# Mutating a nanobody against an aldo/keto reductase

The target is an aldo/keto reductase from Propionibacteriales.

Target sequence: MEYRRLGRLGHESSVLIYGAASLWEVTPDVAEASVTAALDAGVNHIDTAASYGVSEERLGGFMPAIRDRVFLASKTNERDAEAAWASINRSLERLRTDRLDLIQLHEVHNQELLDQVTGPGGALEALVRAREEGMVGEARAELSADEAAAVLDALPHEDYQSVYNEKMPI

Starting nanobody, numbered sequentially rather than by an antibody scheme: QVQLVESGGGLVQPRGSLRLSCAASGFTGDIRWNSWYRQAPGKEREMVSTIFIPLGSTNYSDSVKGRFTISRDNAKNTVYLHMNSLKPEDTAVYYCNALNRKGSPWGQGTQVTVSS

The predicted pose of the binder on its target:
């Protein structure tokens, strides 16, 4: 398995990321078998989301046993700070972990959503708080490359950034 | 570093009750999970109960559901396990854990012995 460094996060991520959307409606046994097989093949990065059906719950069934072996990322679709804060806590509960390595604002596809999440009372405030409180290691938004440039110019702190669908180099 | 100290174990008769305590030090709002585990002689350590502190959500193993209650006193940074209707098979060393990650410390535990 080939590994690449994740920018400023300092993590040596496997080239292949386990996309836990695949666990949307699977049984606990299928989920554990699938994830175990990926880890045995050298995958060390799991990407899930609050909106992926039962995915977070399924991962939570064995997360304590594997937590130290993986970079764990999740996402929230909530756009205001209060709802996003609740969503992040619910993800920690479902995943049975005290910390995510990465939290992302899910599907920020346009300027209106970007303005909403980065504005007063927006979801970004919850992500920043979660980082400050040690609930997450890093926070990002899923953006196009063009939107990522605009977000970098608008955000108040230097270590926040995200580019959705950016692929790990092969 | 978080340190966890279990107490409240002892010898108790069947159908008796005990309250275990786990006092944590070296933490300030960073603990999000508290858990009780137990290990009987010759068996693997097993989960008994968990609480996710931010939401107050609790879980119990099937073997203790309805008999044990986990609770937390936030002011004292202390988690409790209220054990009722005790059975000989509850005999074990009980451990608390605040973090469920590699490197999380385990205390020495507290012995619970339920006589026949």
């Amino acid at each position: 398995m080939e590994y690449r460094r994740l920018g400023r996060l300092g993590h040596e991520s496997s080239v292949l990321i386990y996309g836990a959307a695949s666990l949307w409606e699977v049984t606990p046994d299928v989920a554990e078998a699938s994830v175990t097989a990926a880890l045995d093949a050298g995958v060390n990065h799991i990407d899930t989301a609050a909106s992926y059906g039962v995915s977070e719950e399924r991962l939570g069934g064995f997360m304590p046993a594997i937590r130290d072996r993986v970079f764990l990322a999740s996402k929230t679709n909530e756009r205001d700070a209060e709802a996003a804060w609740a969503s992040i806590n619910r993800s920690l509960e479902r995943l049975r972990t005290d910390r995510l390595d990465l939290i992302q604002l899910h599907e920020v596809h346009n300027q209106e959503l970007l303005d909403q999440v980065t504005g007063p009372g927006g979801a970004l405030e919850a992500l920043v708080r979660a980082r400050e409180e040690g609930m997450v290691g890093e926070a990002r938004a899923e953006l196009s490359a063009d939107e990522a440039a605009a977000v970098l110019d608008a955000l108040p702190h230097e270590d926040y950034q995200s580019v959705y669908n950016e692929k790990m180099p092969i | 570093q978080v340190q966890l100290v279990e107490s409240g174990g002892g010898l108790v008769q069947p159908r008796g009750s005990l309250r275990l305590s786990c006092a944590a030090s070296g933490f300030t709002g960073d603990i999000r999970w508290n858990s009780w585990y137990r290990q009987a002689p010759g068996k693997e350590r097993e989960m008994v109960s968990t609480i996710f502190i931010p939401l107050g959500s609790t879980n119990y193993s099937d073997s203790v559901k309805g008999r044990f209650t986990i609770s937390r006193d936030n002011a004292k940074n202390t988690v409790y396990l209220h054990m009722n209707s005790l059975k000989p098979e509850d005999t074990a060393v009980y451990y608390c854990n605040a973090l469920n990650r590699k490197g999380s410390p385990w205390g020495q535990g507290t012995q619970v012995t339920v006589s026949s």

Nothing here comes from a binding experiment: the structures and outcomes are all predictions.

## CDR2 and the helix around target E93

The first mutant combines F52G and S57G. In the starting nanobody, F52 rests against the target's N89, L92 and E93, while S57 forms a hydrogen bond with that same glutamate. The modelled interaction gets much weaker, and no reliable bound pose emerges. Glycine offers neither a ring for packing nor a hydroxyl for hydrogen bonding, so either loss could be responsible. The starting design remains the running best.

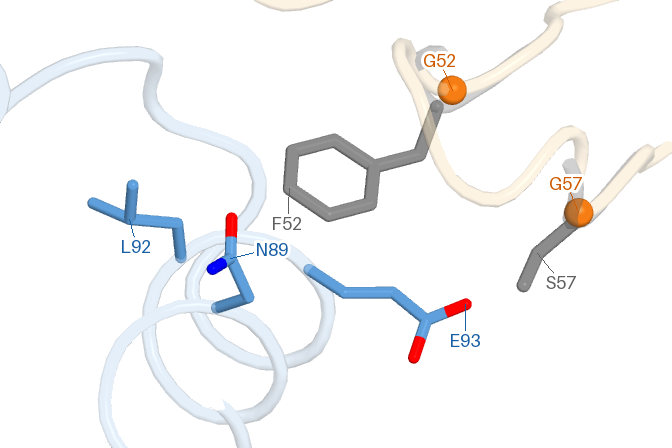
F52G and S57G laid onto the earlier pose beside target N89, L92 and E93, with old side chains in gray, new ones in orange and target residues in blue. In every panel, a dashed line is a polar contact in that particular model; the text follows the consensus of the predictions, so the two can differ.

## CDR3, CDR1 and the target's R96 to D98 loop

Next come N100F and K102R in CDR3. The binder's N100 lies against target P64, and its K102 only grazes target D68. This mutant is expected to be a stronger binder and becomes the running best.

F100 keeps the P64 contact and also reaches the target's R96 and T97, while R102 still just brushes D68. In CDR2, P54 now meets target N89 and L55 meets target R90. A broad aromatic ring plausibly covers proline and the long arginine side chain better than a small amide does, although this mutant cannot separate the two mutations.

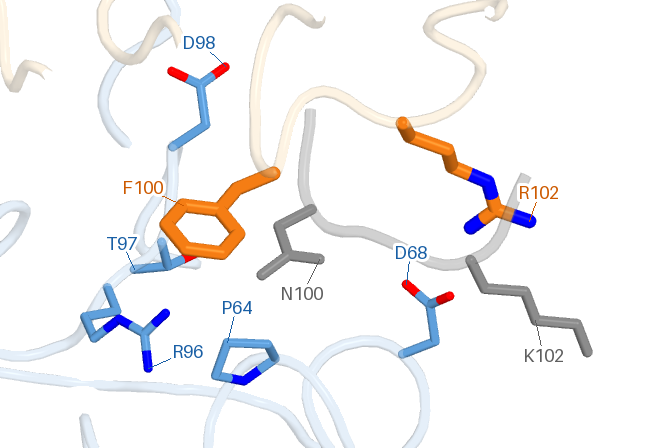
N100F and K102R with target P64, D68, R96, T97 and D98.

With both carried forward, W33F changes a CDR1 tryptophan that leans on target E93 and hydrogen-bonds to the backbone of target T97. The result is expected to be a far weaker binder, and it has no convincing placement on the target. Phenylalanine is still aromatic, but it is smaller and lacks the indole NH, which suggests that a ring alone is not enough here.

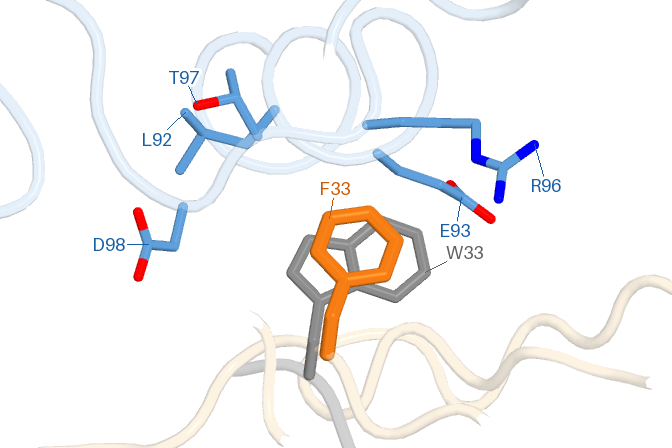
W33F with target L92, E93, R96, T97 and D98.

R101G removes a CDR3 side chain that, in the running best, forms a salt bridge with target D98. The modelled interaction gets much stronger, making this the new running best.

G101 has no lasting contact of its own, but its neighbours gain some: L99 settles against target D98, and R102 against target P64 and R67. The binder's D30 also no longer sits close to the like-charged target E133. In exchange, P54 loosens from target N89 and F100 from target T97. Glycine's flexibility may let the loop seat itself better, which could be worth more than the salt bridge.

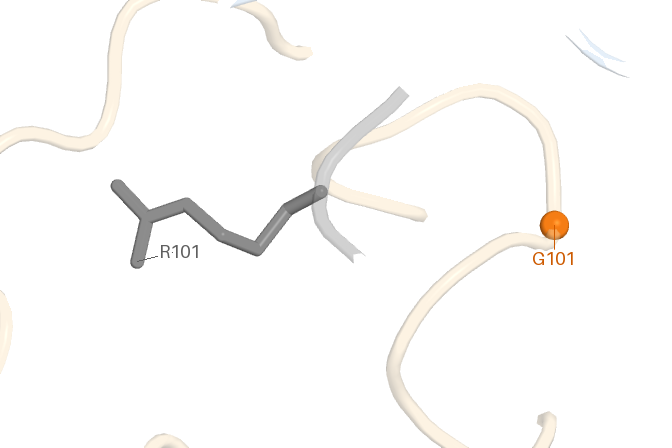
R101G, with the old binder laid onto the new pose and no target residue near enough to draw.

On this background, P54R and F100R introduce two arginines. The binder's P54 lightly touches target N89, and its F100 covers target P64 and R96. A much weaker binder is expected, with no dependable pose. Both mutations trade a nonpolar ring for a flexible, charged chain, and the pair alone does not show which matters more.

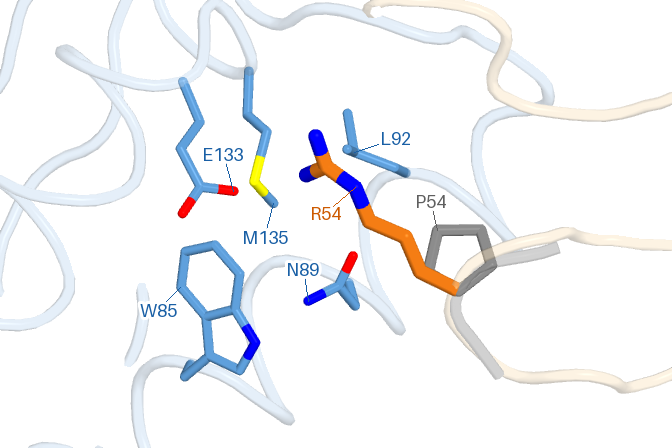
P54R laid onto the earlier pose, with target W85, N89, L92, E133 and M135.

F100S puts a small polar side chain in place of the ring that lies on target P64 and R96. The modelled interaction weakens sharply. S100 finds no steady partner, and the binder's R102 stops packing against target R67. Serine is probably too short to span this surface, and the ring may also help hold the rest of CDR3 in place.

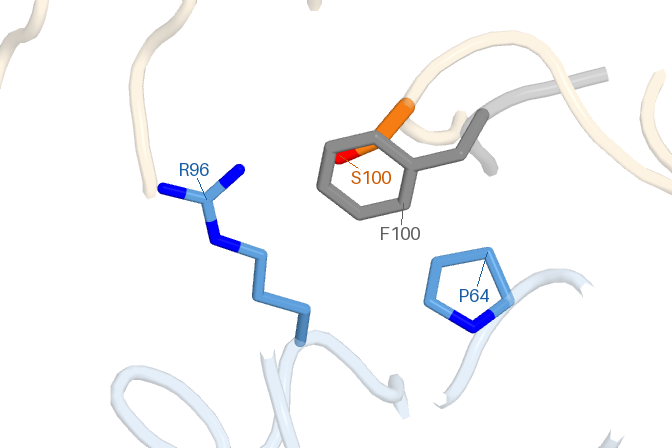
F100S with target P64 and R96.

The next mutant pairs I31K with W33F in CDR1. I31 has no consistent contact with the target, whereas W33 now sits against target E93, R96 and D98 and keeps its bond to the T97 backbone. This design is expected to be a weaker binder than the running best.

K31 makes no steady contact either. F33 touches target E93, R96 and T97 but forms no hydrogen bond, and the binder's L55 loses its contact with E93. This fits the idea that phenylalanine can replace some of tryptophan's packing but not its polar anchor, though a contribution from I31K cannot be excluded.

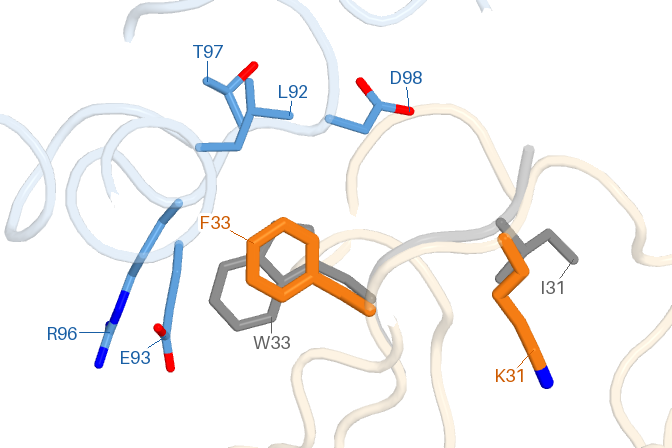
W33F and I31K with target L92, E93, R96, T97 and D98.

F100R, on its own, swaps the ring covering target P64 and R96 for a long cation. Here the modelled interaction gets weaker.

R100 only skims target D98, and the surrounding contacts shift. The G101 backbone gains a hydrogen bond to D98, but L99 lets go of that residue and R102 loses its packing on target P64 and R67. Like charges end up close together: binder R102 with target R67, and binder D30 with target E133. Taken with the serine result, this suggests that position 100 needs nonpolar surface as well as size.

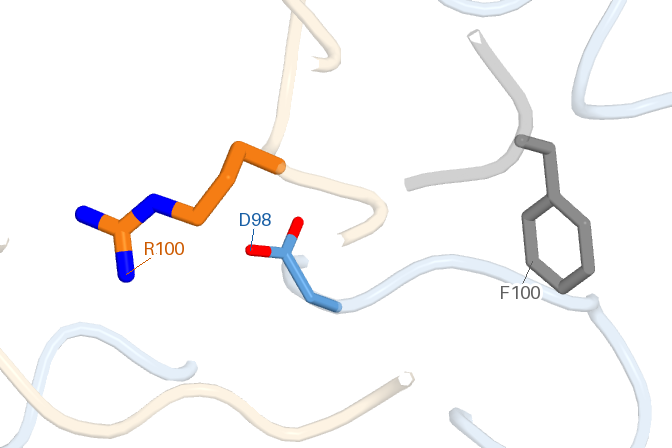
F100R with target D98, the old binder laid onto the new pose.

Another mutant joins W33F to S104N. The tryptophan contacts target E93, R96, D98 and the T97 backbone, while S104 in CDR3 has no regular partner on the target. The modelled interaction becomes far weaker, and the pose is uncertain. S104N is never tested alone, but every mutant carrying W33F falls behind, making the lost tryptophan the likelier cause. The contacts do not explain why the drop is milder alongside I31K.

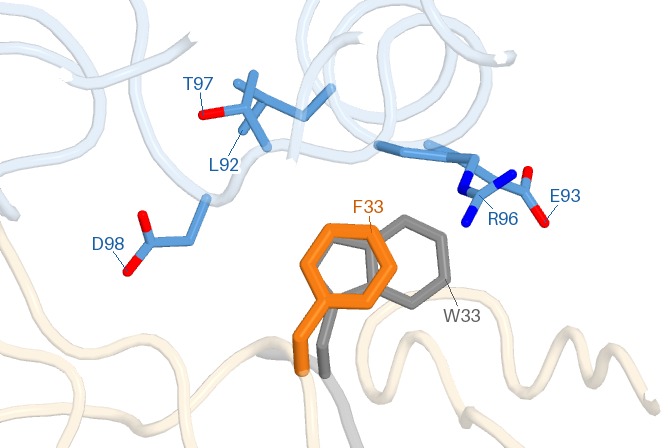
W33F beside target L92, E93, R96, T97 and D98.

## CDR2 and the surface around target N89

T50Y and F52R both alter CDR2. T50 makes no persistent contact, and F52 lies across target N89, L92 and E93. This mutant is expected to bind much more weakly, and no trustworthy complex emerges. Arginine may be a poor partner for the nonpolar L92, and the bulkier tyrosine might crowd its neighbours.

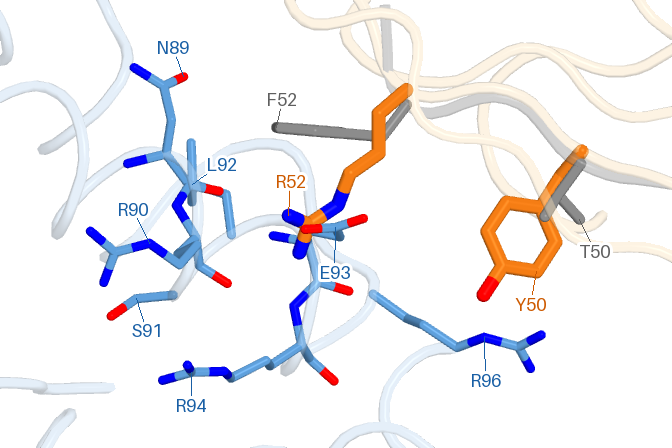
F52R and T50Y laid onto the earlier pose, with target residues including N89, R90, L92, E93 and R96.

I31K and P54R change two binder residues with little direct involvement: I31 has no steady contact, and P54 just reaches target N89. The modelled interaction gets much weaker.

K31 stays unengaged. R54 lies against N89 and forms a salt bridge with target E133, but it also comes near the positive charge of target R129. That repulsion, or the loss of proline's constraint on the loop, may outweigh the new contacts, with the lysine's share unclear.

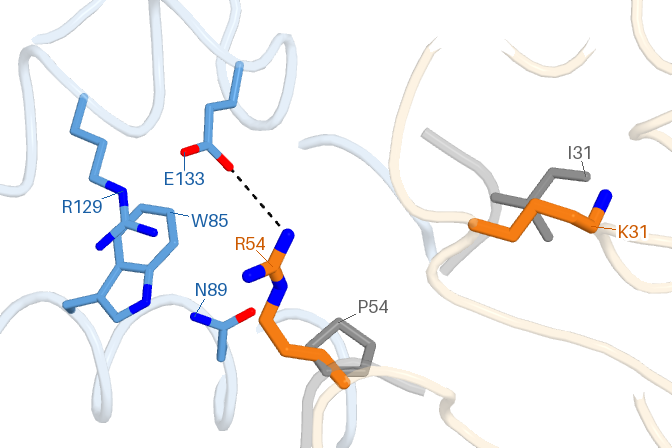
P54R and I31K with target W85, N89, R129 and E133.

P54R alone then replaces the proline at the edge of target N89, leaving the binder's I31 intact. It is expected to be a far weaker binder, this time without a well-defined pose. The arginine is therefore enough to cause a large loss without I31K or F100R. Since proline touches so little, its value may lie in shaping CDR2, or arginine may simply fit this spot badly.

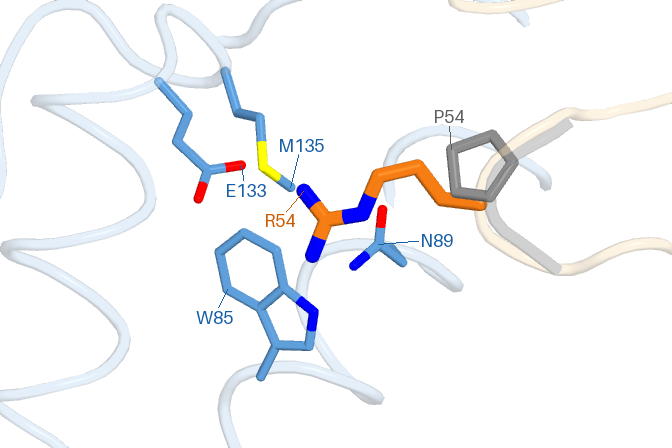
P54R laid onto the earlier pose, with target W85, N89, E133 and M135.

F52R is also tried singly, replacing the ring that rests on target N89, L92 and E93. The modelled interaction weakens greatly, and the nanobody cannot be placed with confidence, so this mutation does damage even without T50Y. Although E93 offers an opposite charge, the patch seems to prefer a flat, nonpolar partner, a reading that also fits the earlier glycine mutant.

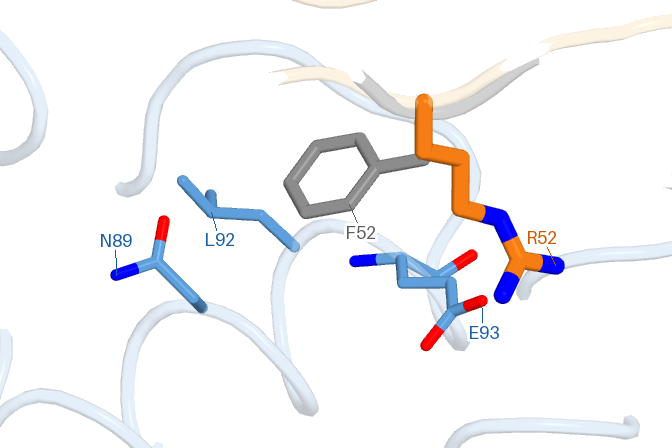
F52R laid onto the earlier pose, with target N89, L92 and E93.

L55P changes the CDR2 leucine that nestles against target N89, R90 and E93. The expectation is a much weaker binder, with no reliable pose to inspect. Proline has a shorter reach, lacks a backbone NH and restricts backbone angles, so it probably gives up packing and may distort the loop too.

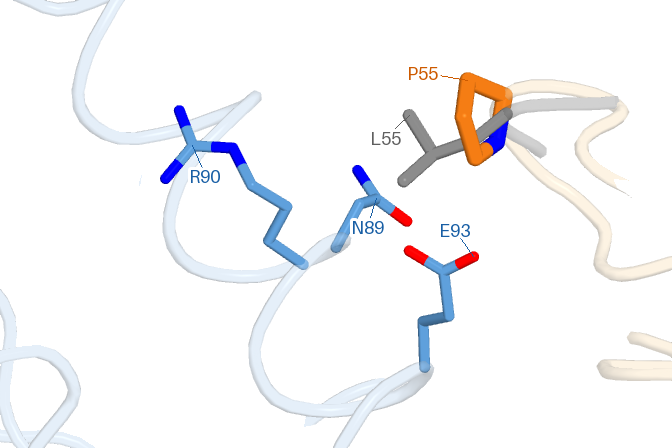
L55P laid onto the earlier pose, with target N89, R90 and E93.

## CDR3 and the helix around target D68

R102Q substitutes a neutral amide for an arginine that, in the running best, lies along target P64 and R67 and forms a salt bridge with target D68. The modelled interaction gets weaker. Q102 makes only glancing contact with P64 and D68, and the binder's L55 loses touch with target R90. Arginine's length and charge both seem useful here, and glutamine matches neither.

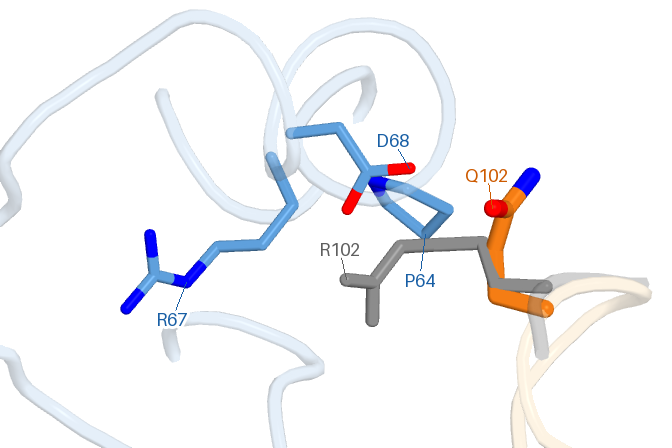
R102Q with target P64, R67 and D68.

## The interface as a whole

The best design overall carries N100F, R101G and K102R, and it is expected to be a much stronger binder than the starting nanobody. Its interface is predicted with confidence.

Final sequence: QVQLVESGGGLVQPRGSLRLSCAASGFTGDIRWNSWYRQAPGKEREMVSTIFIPLGSTNYSDSVKGRFTISRDNAKNTVYLHMNSLKPEDTAVYYCNALFGRGSPWGQGTQVTVSS

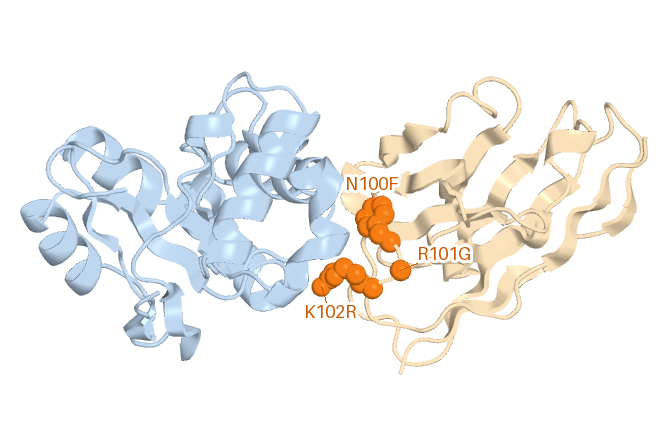
The whole final complex, with the target in pale blue, the binder in pale orange and side chains that differ from the start as orange spheres.

In CDR1, the predictions favor tryptophan at position 33, where it combines broad packing with a hydrogen bond to the target's T97 backbone. Beside it, R32 contacts target D98, M135 and the E133 backbone, though no mutant tests its importance.

In CDR2, they favor nonpolar side chains against the target helix from N89 to E93: an aromatic ring at 52 and leucine at 55, with proline retained at 54. S57 adds a hydrogen bond to target E93, whose separate value is unknown.

In CDR3, the preferred combination is an aromatic ring at 100 over target P64 and R96, glycine at 101, and a long, positive side chain at 102 reaching target D68. With that arrangement, L99 also packs against target D98.

The predictions argue against arginine at binder positions 52, 54 and 100, proline at 55, and smaller side chains at 33, 100 and 102. They also caution against judging a mutation by a single salt bridge: on this target, the better designs tend to be those in which the surrounding loop packs well.